Mutating a minibinder against an Actinomycetota NUDIX domain-containing protein

Target, the NUDIX protein (possibly a single domain of it): MAEMETTWDGLPVARERPFACCVIVWREGEHGREFLVLHRLAPGGAGFEDDWAWTPPSGARQPGEKPETAAARELREETGLTLPFTLVPEGAPPGDVALYVAQAPADAEVVLDDEHDRFRWLPLEEAVGSCLPPEVGVGITNASAWLDARATAA

Starting minibinder, 91 residues: MSKEERAAERLREYILENPKSLGQLLADRAYAPFVPKELYEELRRIAKGEGDPREFLRLLIEFYEEYGEEYSGSSFRQLRELFEIVEELLR

Here is the predicted structure of the unmutated complex.
């Protein structure tokens, strides 16, 4: 019998790509776009600010789950948000993460799950820079570039 | 010192340089979706000065053999560095 593939804490994971989804949430701010980044509480703790502390909303795809269903579920679970979103075809490293972008209303209320203790809405450069190592922020860069390309083409 | 002992010591040193960051990485369901519970738990014990680097090496070899191809071309630096220690040992 095939063995169940799971995360470190036993959650089942799809064995076919994409293994995960990431949703880049942005809103229009006074000085341009602001991007949502979340602080992961464990195992580093509330004061931990180094590599892998801050990420966009993201998580593993479950067996049999469509990528867009996983994206919606992760977004709702981690932030309380339900938003329409669009696939960003370039994706995010390591290339096995389906990347989506969603616009939130300026007055969106973020309600974190138990695994996150803080969030920030940050302009592009700060959002990318707060996500370490730099590969973690690439999804934000790719989503922002996608948004810019669509705006120019319109 | 045997190759296994050198590899285990390199792993201990690497973990102690980055204990919280490696913990956050191995617990990241999007970027490390296939991490076995036992591997994560042994890393956490080593980070506290309580673990066994030889047991971590054994678990890491099993993880690499099962999932190394899933991470090899697209792994982040920290996963790549862990797998390089295994690759050198198994060469």
């Amino acid at each position: 019998m095939a063995e169940m593939e799971t995360t470190w804490d036993g959650l089942p994971v799809a064995r076919e790509r994409p293994f995960a989804c990431c949703v880049i949430v942005w809103r229009e701010g006074e000085h341009g776009r602001e991007f949502l980044v979340l602080h992961r509480l464990a195992p580093g703790g509330a004061g931990f600010e180094d590599d892998w502390a801050w990420t966009p909303p993201s998580g593993a795809r479950q067996p049999g789950e469509k990528p867009e269903t996983a994206a919606a579920r992760e977004l709702r679970e981690e932030t309380g948000l339900t938003l329409p979103f669009t696939l960003v075809p370039e994706g995010a490293p390591p290339g096995d993460v389906a990347l989506y972008v969603a616009q939130a209303p300026a007055d969106a209320e973020v309600v974190l799950d138990d695994e996150h203790d803080r969030f920030r809405w940050l302009p592009l450069e700060e959002a990318v820079g707060s996500c370490l190592p730099p590969e973690v922020g690439v999804g934000i860069t790719n989503a922002s570039a996608w948004l810019d390309a669509r705006a120019t083409a319109a | 010192m045997s190759k296994e002992e050198r590899a285990a010591e390199r792993l201990r040193e690497y973990i102690l340089e980055n204990p919280k960051s490696l913990g956050q990485l191995l617990a990241d369901r999007a970027y490390a979706p296939f991490v076995p519970k036992e591997l994560y738990e042994e890393l956490r014990r080593i980070a506290k000065g309580e673990g066994d680097p030889r047991e971590f090496l054994r678990l890491l070899i099993e993880f690499y053999e099962e999932y190394g191809e899933e991470y090899s071309g697209s792994s982040f630096r920290q996963l790549r560095e862990l797998f390089e220690i295994v690759e050198e040992l198994l060469r």

The site is mostly loops. Target W8 meets binder A27, V35 and Y40, while target P43, G44, F48 and W52 face the binder's helix 2. The binder loop after that helix runs across the site, with salt bridges from D28 to target R40 and from R29 to target D9 and E115.

All structures and mutation effects here are inferred from computer predictions, not measured. Each variant is built on the best design so far, called the working design, and compared with it.

1. K37R, in helix 3, leaves predicted affinity about the same. The lysine only grazes target W8, and the arginine is similarly peripheral to target W8 and D9. Keeping the charge at such a lightly engaged position seems to change little, and K37 stays.

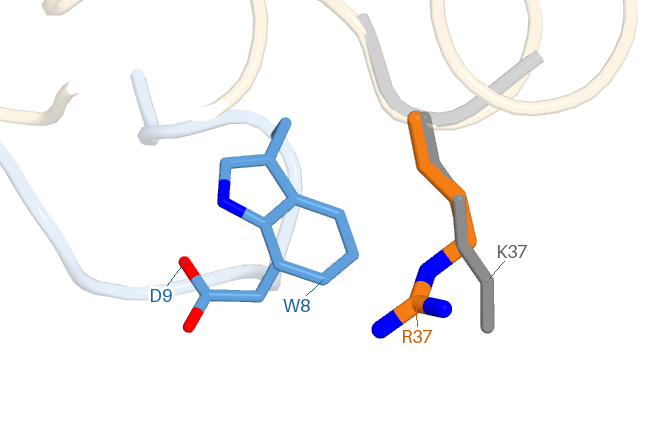
Binder K37R beside target W8 and D9, with the old side chain in gray, the new one in orange and target residues in blue. Each close-up shows one of several predicted models, with close polar atoms joined by dashes; a bond that most other predictions lack is treated as absent in the text.

2. A27P, at the end of helix 2, comes out far behind in the prediction. The alanine rests against target W8 and hydrogen bonds to it through the backbone, whereas the proline variant cannot be placed reliably on the target. Proline restricts the backbone and lacks an amide hydrogen, so it may distort this turn.

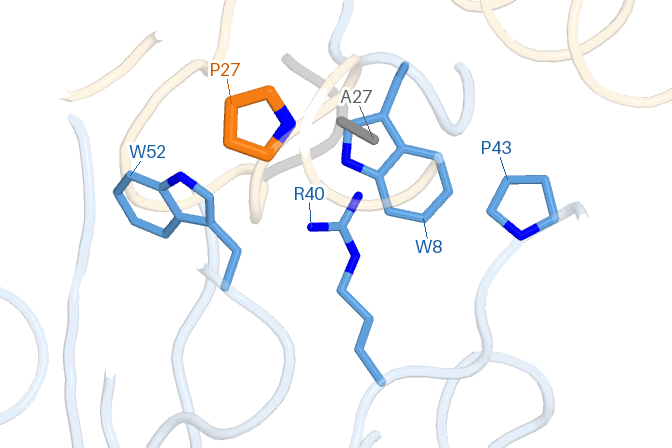
Binder A27P with target W8, R40, P43 and W52.

3. A27N is expected to reduce affinity sharply. Again the model finds no dependable binding arrangement. Asparagine keeps its backbone amide hydrogen, so proline's peculiarities cannot explain both results. A simpler inference is that the space beside target W8 suits a very small side chain, and A27 is retained.

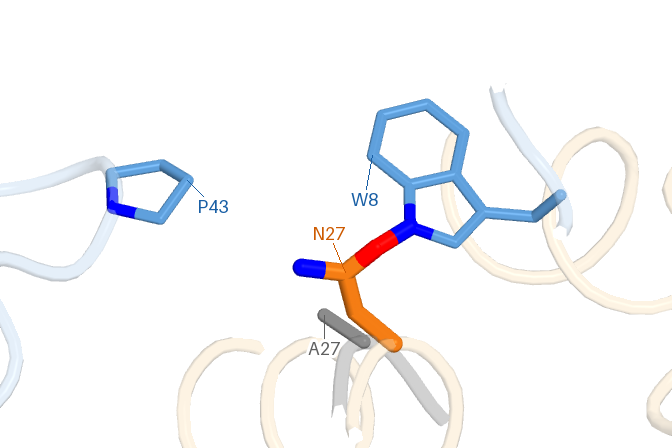
Binder A27N with target W8 and P43.

4. With L26W, in helix 2, predicted affinity is much lower. The leucine makes only marginal contact with target W8, and the variant's placement is too uncertain to read new contacts. The bulky indole may disturb the binder's own packing, so the working design keeps its leucine.

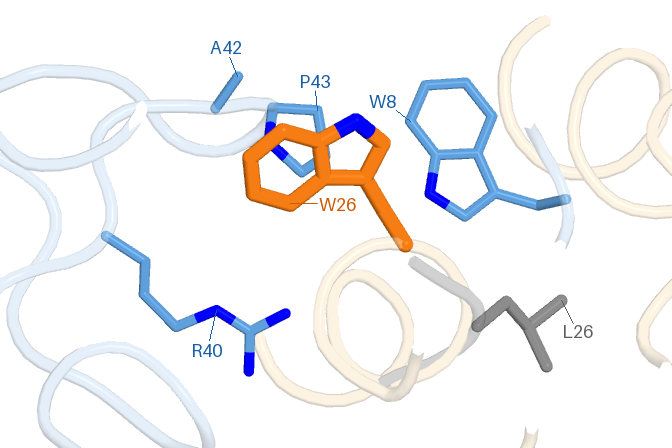
Binder L26W, overlaid on the earlier design's pose, with target W8, R40, A42 and P43.

5. A32F, in the loop after helix 2, comes out ahead in the prediction. The alanine has no consistent partner on the target, but the phenylalanine reaches target W52, plausibly burying more of its nonpolar surface. Nearby, binder P33 gains contact with target F19, and binder V35 adds a backbone hydrogen bond with target T6. Binder Y67 loses its hold on target E5, and binder E70 its salt bridge to target R15. A32F joins the working design.

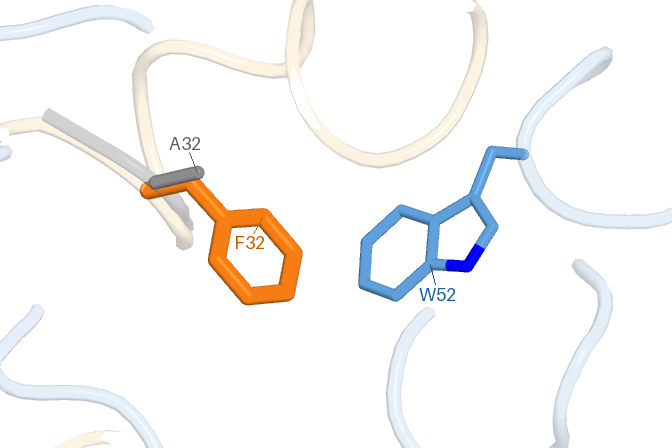
Binder A32F with target W52.

6. K37R, now on the F32 background, comes out about level in the prediction. The lysine skims target E3 and W8, while the arginine hydrogen bonds to the backbone of target D9. A bond at the rim may be worth little because water competes for the same groups. The mutation is not kept.

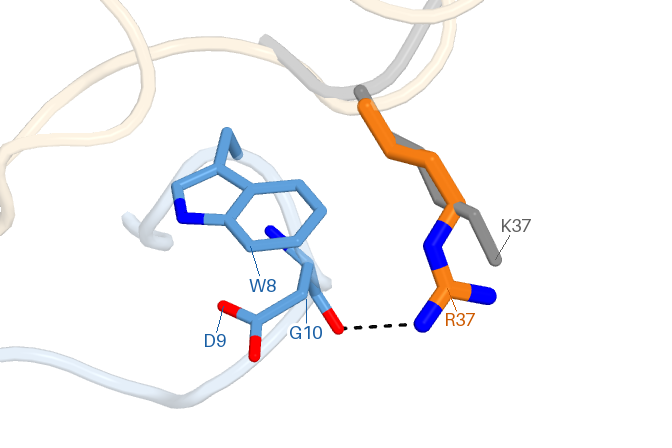
Binder K37R with target W8, D9 and G10.

7. E62M, in helix 4, is expected to reduce affinity greatly. The glutamate only brushes target M4, and the methionine variant yields no trustworthy complex. So slight a contact does not explain a loss this large, and E62 stays.

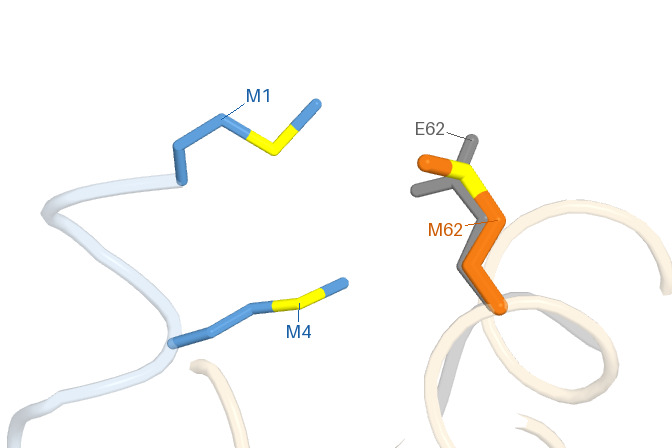
Binder E62M, overlaid on the earlier design's pose, with target M1 and M4.

8. E62R falls far behind in the prediction. The arginine finds no lasting target contact. Elsewhere, binder K20 and Q24 lose hydrogen bonds to the backbones of target G44 and W52, respectively, and binder P33 leaves target F19. Since neutral and positive replacements both fare badly, the glutamate may support the binder's fold or charge balance. It is retained.

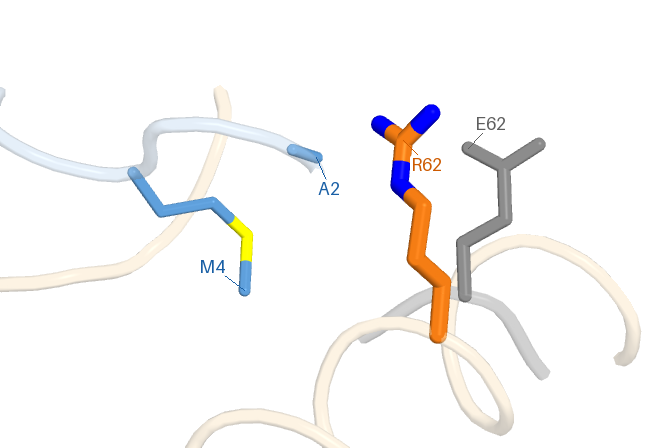
Binder E62R with target A2 and M4.

9. For G23T, in helix 2, predicted affinity is lower. Both residues lie at the fringe of target P43, but with threonine present, neighboring binder Q24 loses its contact with that proline. A branched side chain may keep the helix from settling as closely. G23 stays.

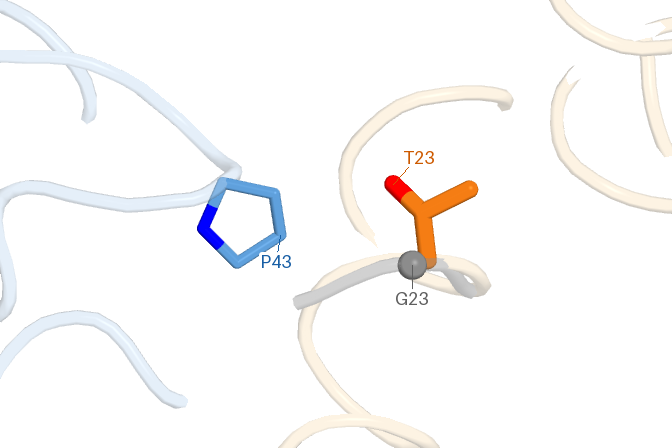
Binder G23T with target P43.

10. F76M, in the loop before helix 5, makes little difference to predicted affinity. The phenylalanine lies against target W52 and P94, whereas the methionine just reaches target E135. Those ring contacts appear dispensable in this background, though with no gain the working design keeps F76.

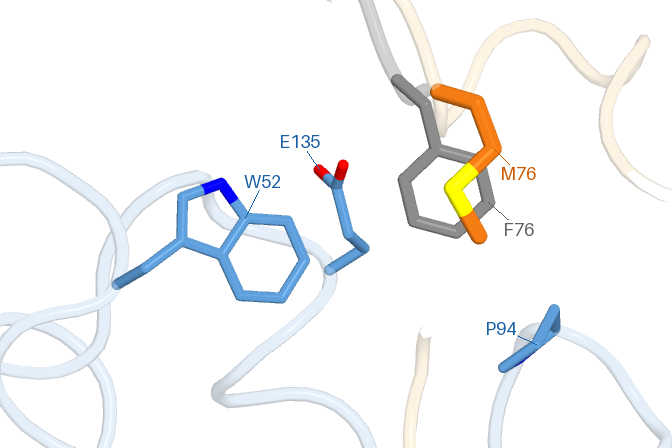
Binder F76M with target W52, P94 and E135.

11. L25M, in helix 2, is expected to enhance affinity. Both side chains sit against target W52, but the variant adds hydrogen bonds from the binder's A27 backbone to target R40 and from binder Q78 to target W52. Unbranched, flexible methionine may let the surrounding residues fit the indole better. L25M is carried forward alongside A32F.

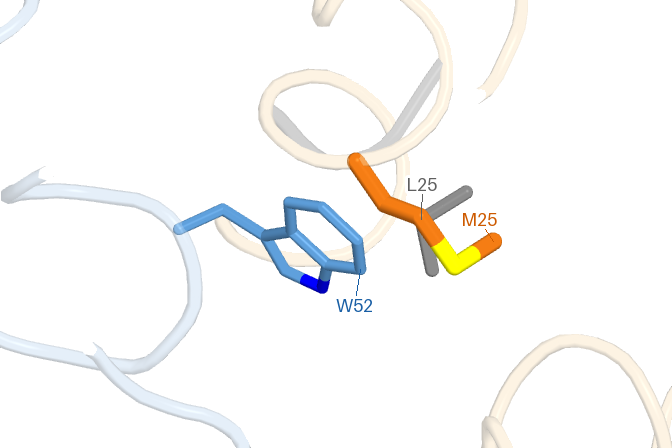
Binder L25M with target W52.

12. Q78F, in helix 5, gives much lower predicted affinity. The glutamine's hydrogen bond to target W52 gives way to a phenyl ring against target D51, probably a poor partner for a carboxylate. Binder P33 also loses its backbone bond with target T7 and its contact with target F19. Gains elsewhere, including a bond from binder Y31 to the backbone of target V136, apparently do not compensate. Q78 stays.

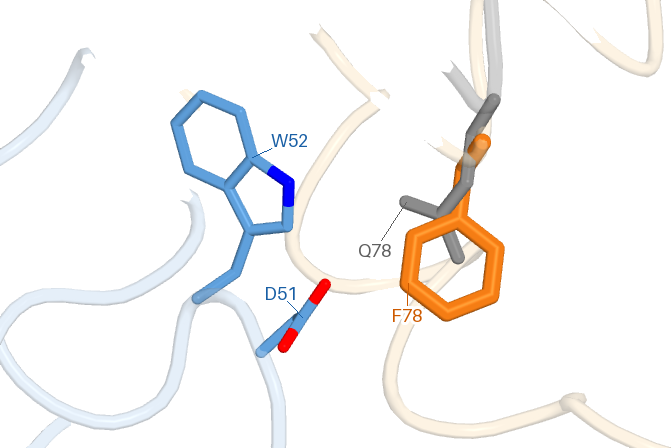
Binder Q78F with target D51 and W52.

13. Predicted affinity is higher with Q24S, in helix 2. The glutamine hydrogen bonds to the backbones of target R40, G44 and W52 and also touches target P43 and F48, while the serine simply rests against target W52. Binder S21 gains contact with target D51, but the bonds that arrived with L25M disappear. The contacts alone do not explain the gain; perhaps the smaller residue relieves crowding or costs less to bury. Q24S enters the working design.

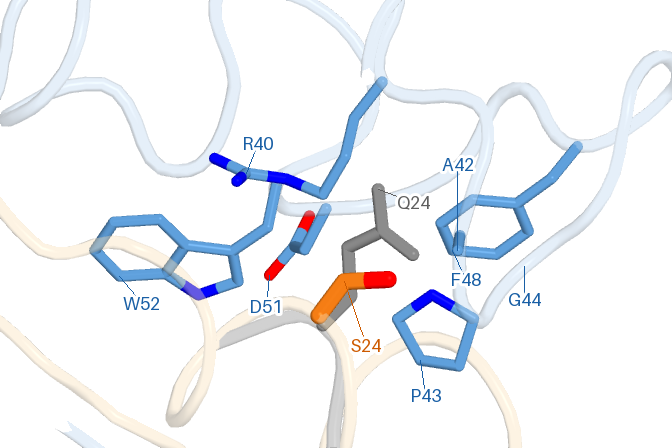
Binder Q24S with target residues including R40, P43, G44, F48 and W52.

14. A30Y, in the loop after helix 2, comes out far behind in the prediction. The alanine touches target S58, and the tyrosine extends to target A20, C21, C22 and V97 as well. Meanwhile, binder Y31 shifts from target G95 and V97 to P94. The large ring seems to win its contacts by displacing its neighbor, and A30 is kept.

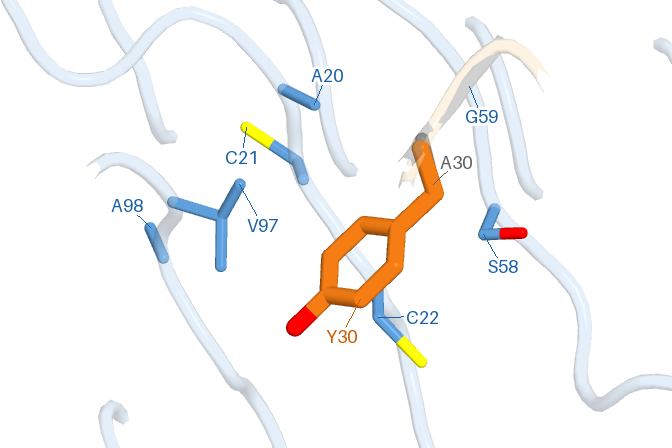
Binder A30Y with target residues including A20, C21, C22, S58 and V97.

15. K20F, in helix 2, is expected to leave affinity roughly unchanged. The lysine lies along target G44 and F48 and hydrogen bonds to the G44 backbone. Phenylalanine gives up the bond, keeps the packing and adds target P43, which may amount to an even trade. It is not adopted.

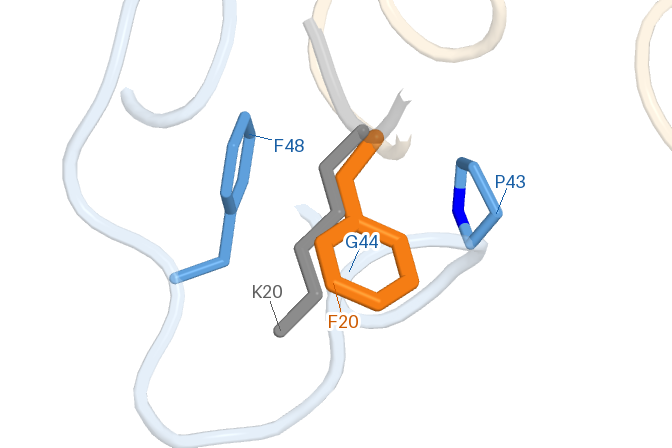
Binder K20F with target P43, G44 and F48.

16. With E70Q, in helix 4, the prediction hardly moves. In the working design the glutamate forms a salt bridge with target R17, while the glutamine has only glancing contact with target F19 and D96. That ion pair probably contributes little overall. E70 remains.

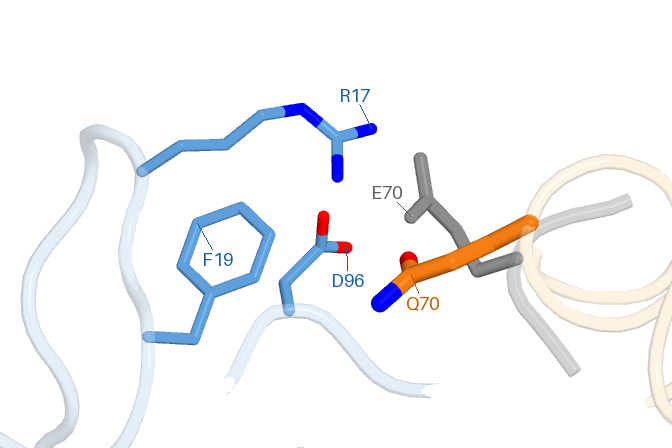
Binder E70Q with target R17, F19 and D96.

17. K20Y comes out about even in the prediction. Like phenylalanine, tyrosine covers target P43, G44 and F48 without the lysine's hydrogen bond, and with either ring binder D28 loses its close packing with target R40. The hydroxyl offers no evident advantage, so K20 stays.

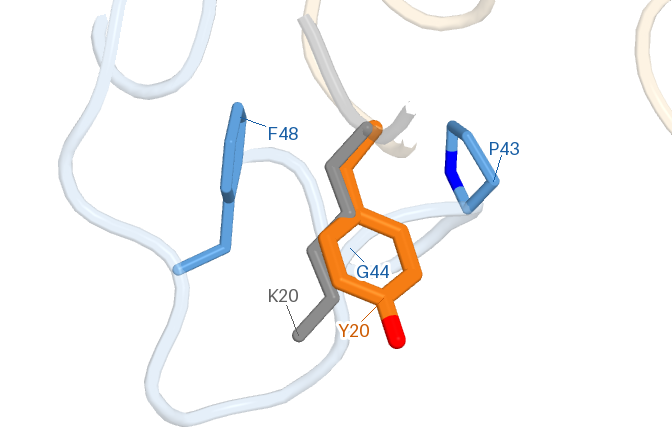
Binder K20Y with target P43, G44 and F48.

The best design overall carries Q24S, L25M and A32F. It comes out far ahead of the start in the prediction, with a confidently modelled interface.

Final sequence: MSKEERAAERLREYILENPKSLGSMLADRAYFPFVPKELYEELRRIAKGEGDPREFLRLLIEFYEEYGEEYSGSSFRQLRELFEIVEELLR

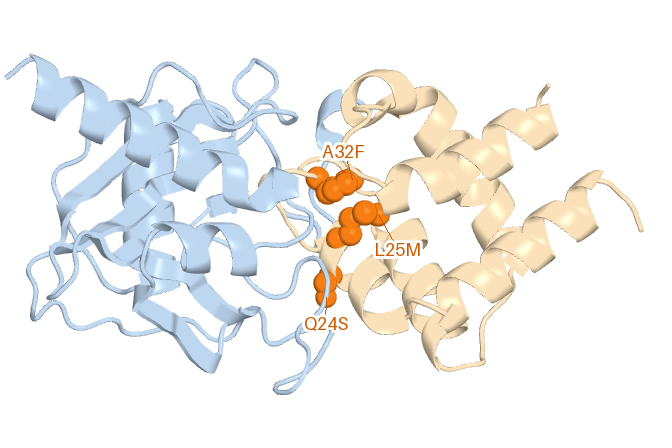
The whole final complex, with the target in pale blue, the binder in pale orange and the side chains changed by Q24S, L25M and A32F as orange spheres.

The predictions favor a binder that surrounds target W52 with well-fitted, mostly nonpolar side chains: an aromatic ring at binder position 32, a flexible methionine at 25 and a small serine at 24, with Y31 and F76 alongside. The binder's loop after helix 2 carries much of the rest. Its acidic D28 pairs with target R40, its basic R29 with target D9 and E115, and its P33 and F34 cover target V13 and F19. The backbones of binder A27, P33 and V35 hydrogen bond to the target stretch from T6 to W8. Of these, D28, R29, Y31 and P33 through V35 are never mutated, so their importance is inferred from the modelled contacts alone.

On the binder, the predictions also favor keeping G23, A27 and A30 small, and retaining E62 despite its minimal contact. They disfavor tryptophan at 26 and phenylalanine at 78, next to target D51. Binder positions 20, 37, 70 and 76 tolerate the replacements tried without benefiting from them. On this target, extra contacts or hydrogen bonds are an unreliable guide to predicted affinity, so avoid adding bulk that shifts neighboring residues off their partners.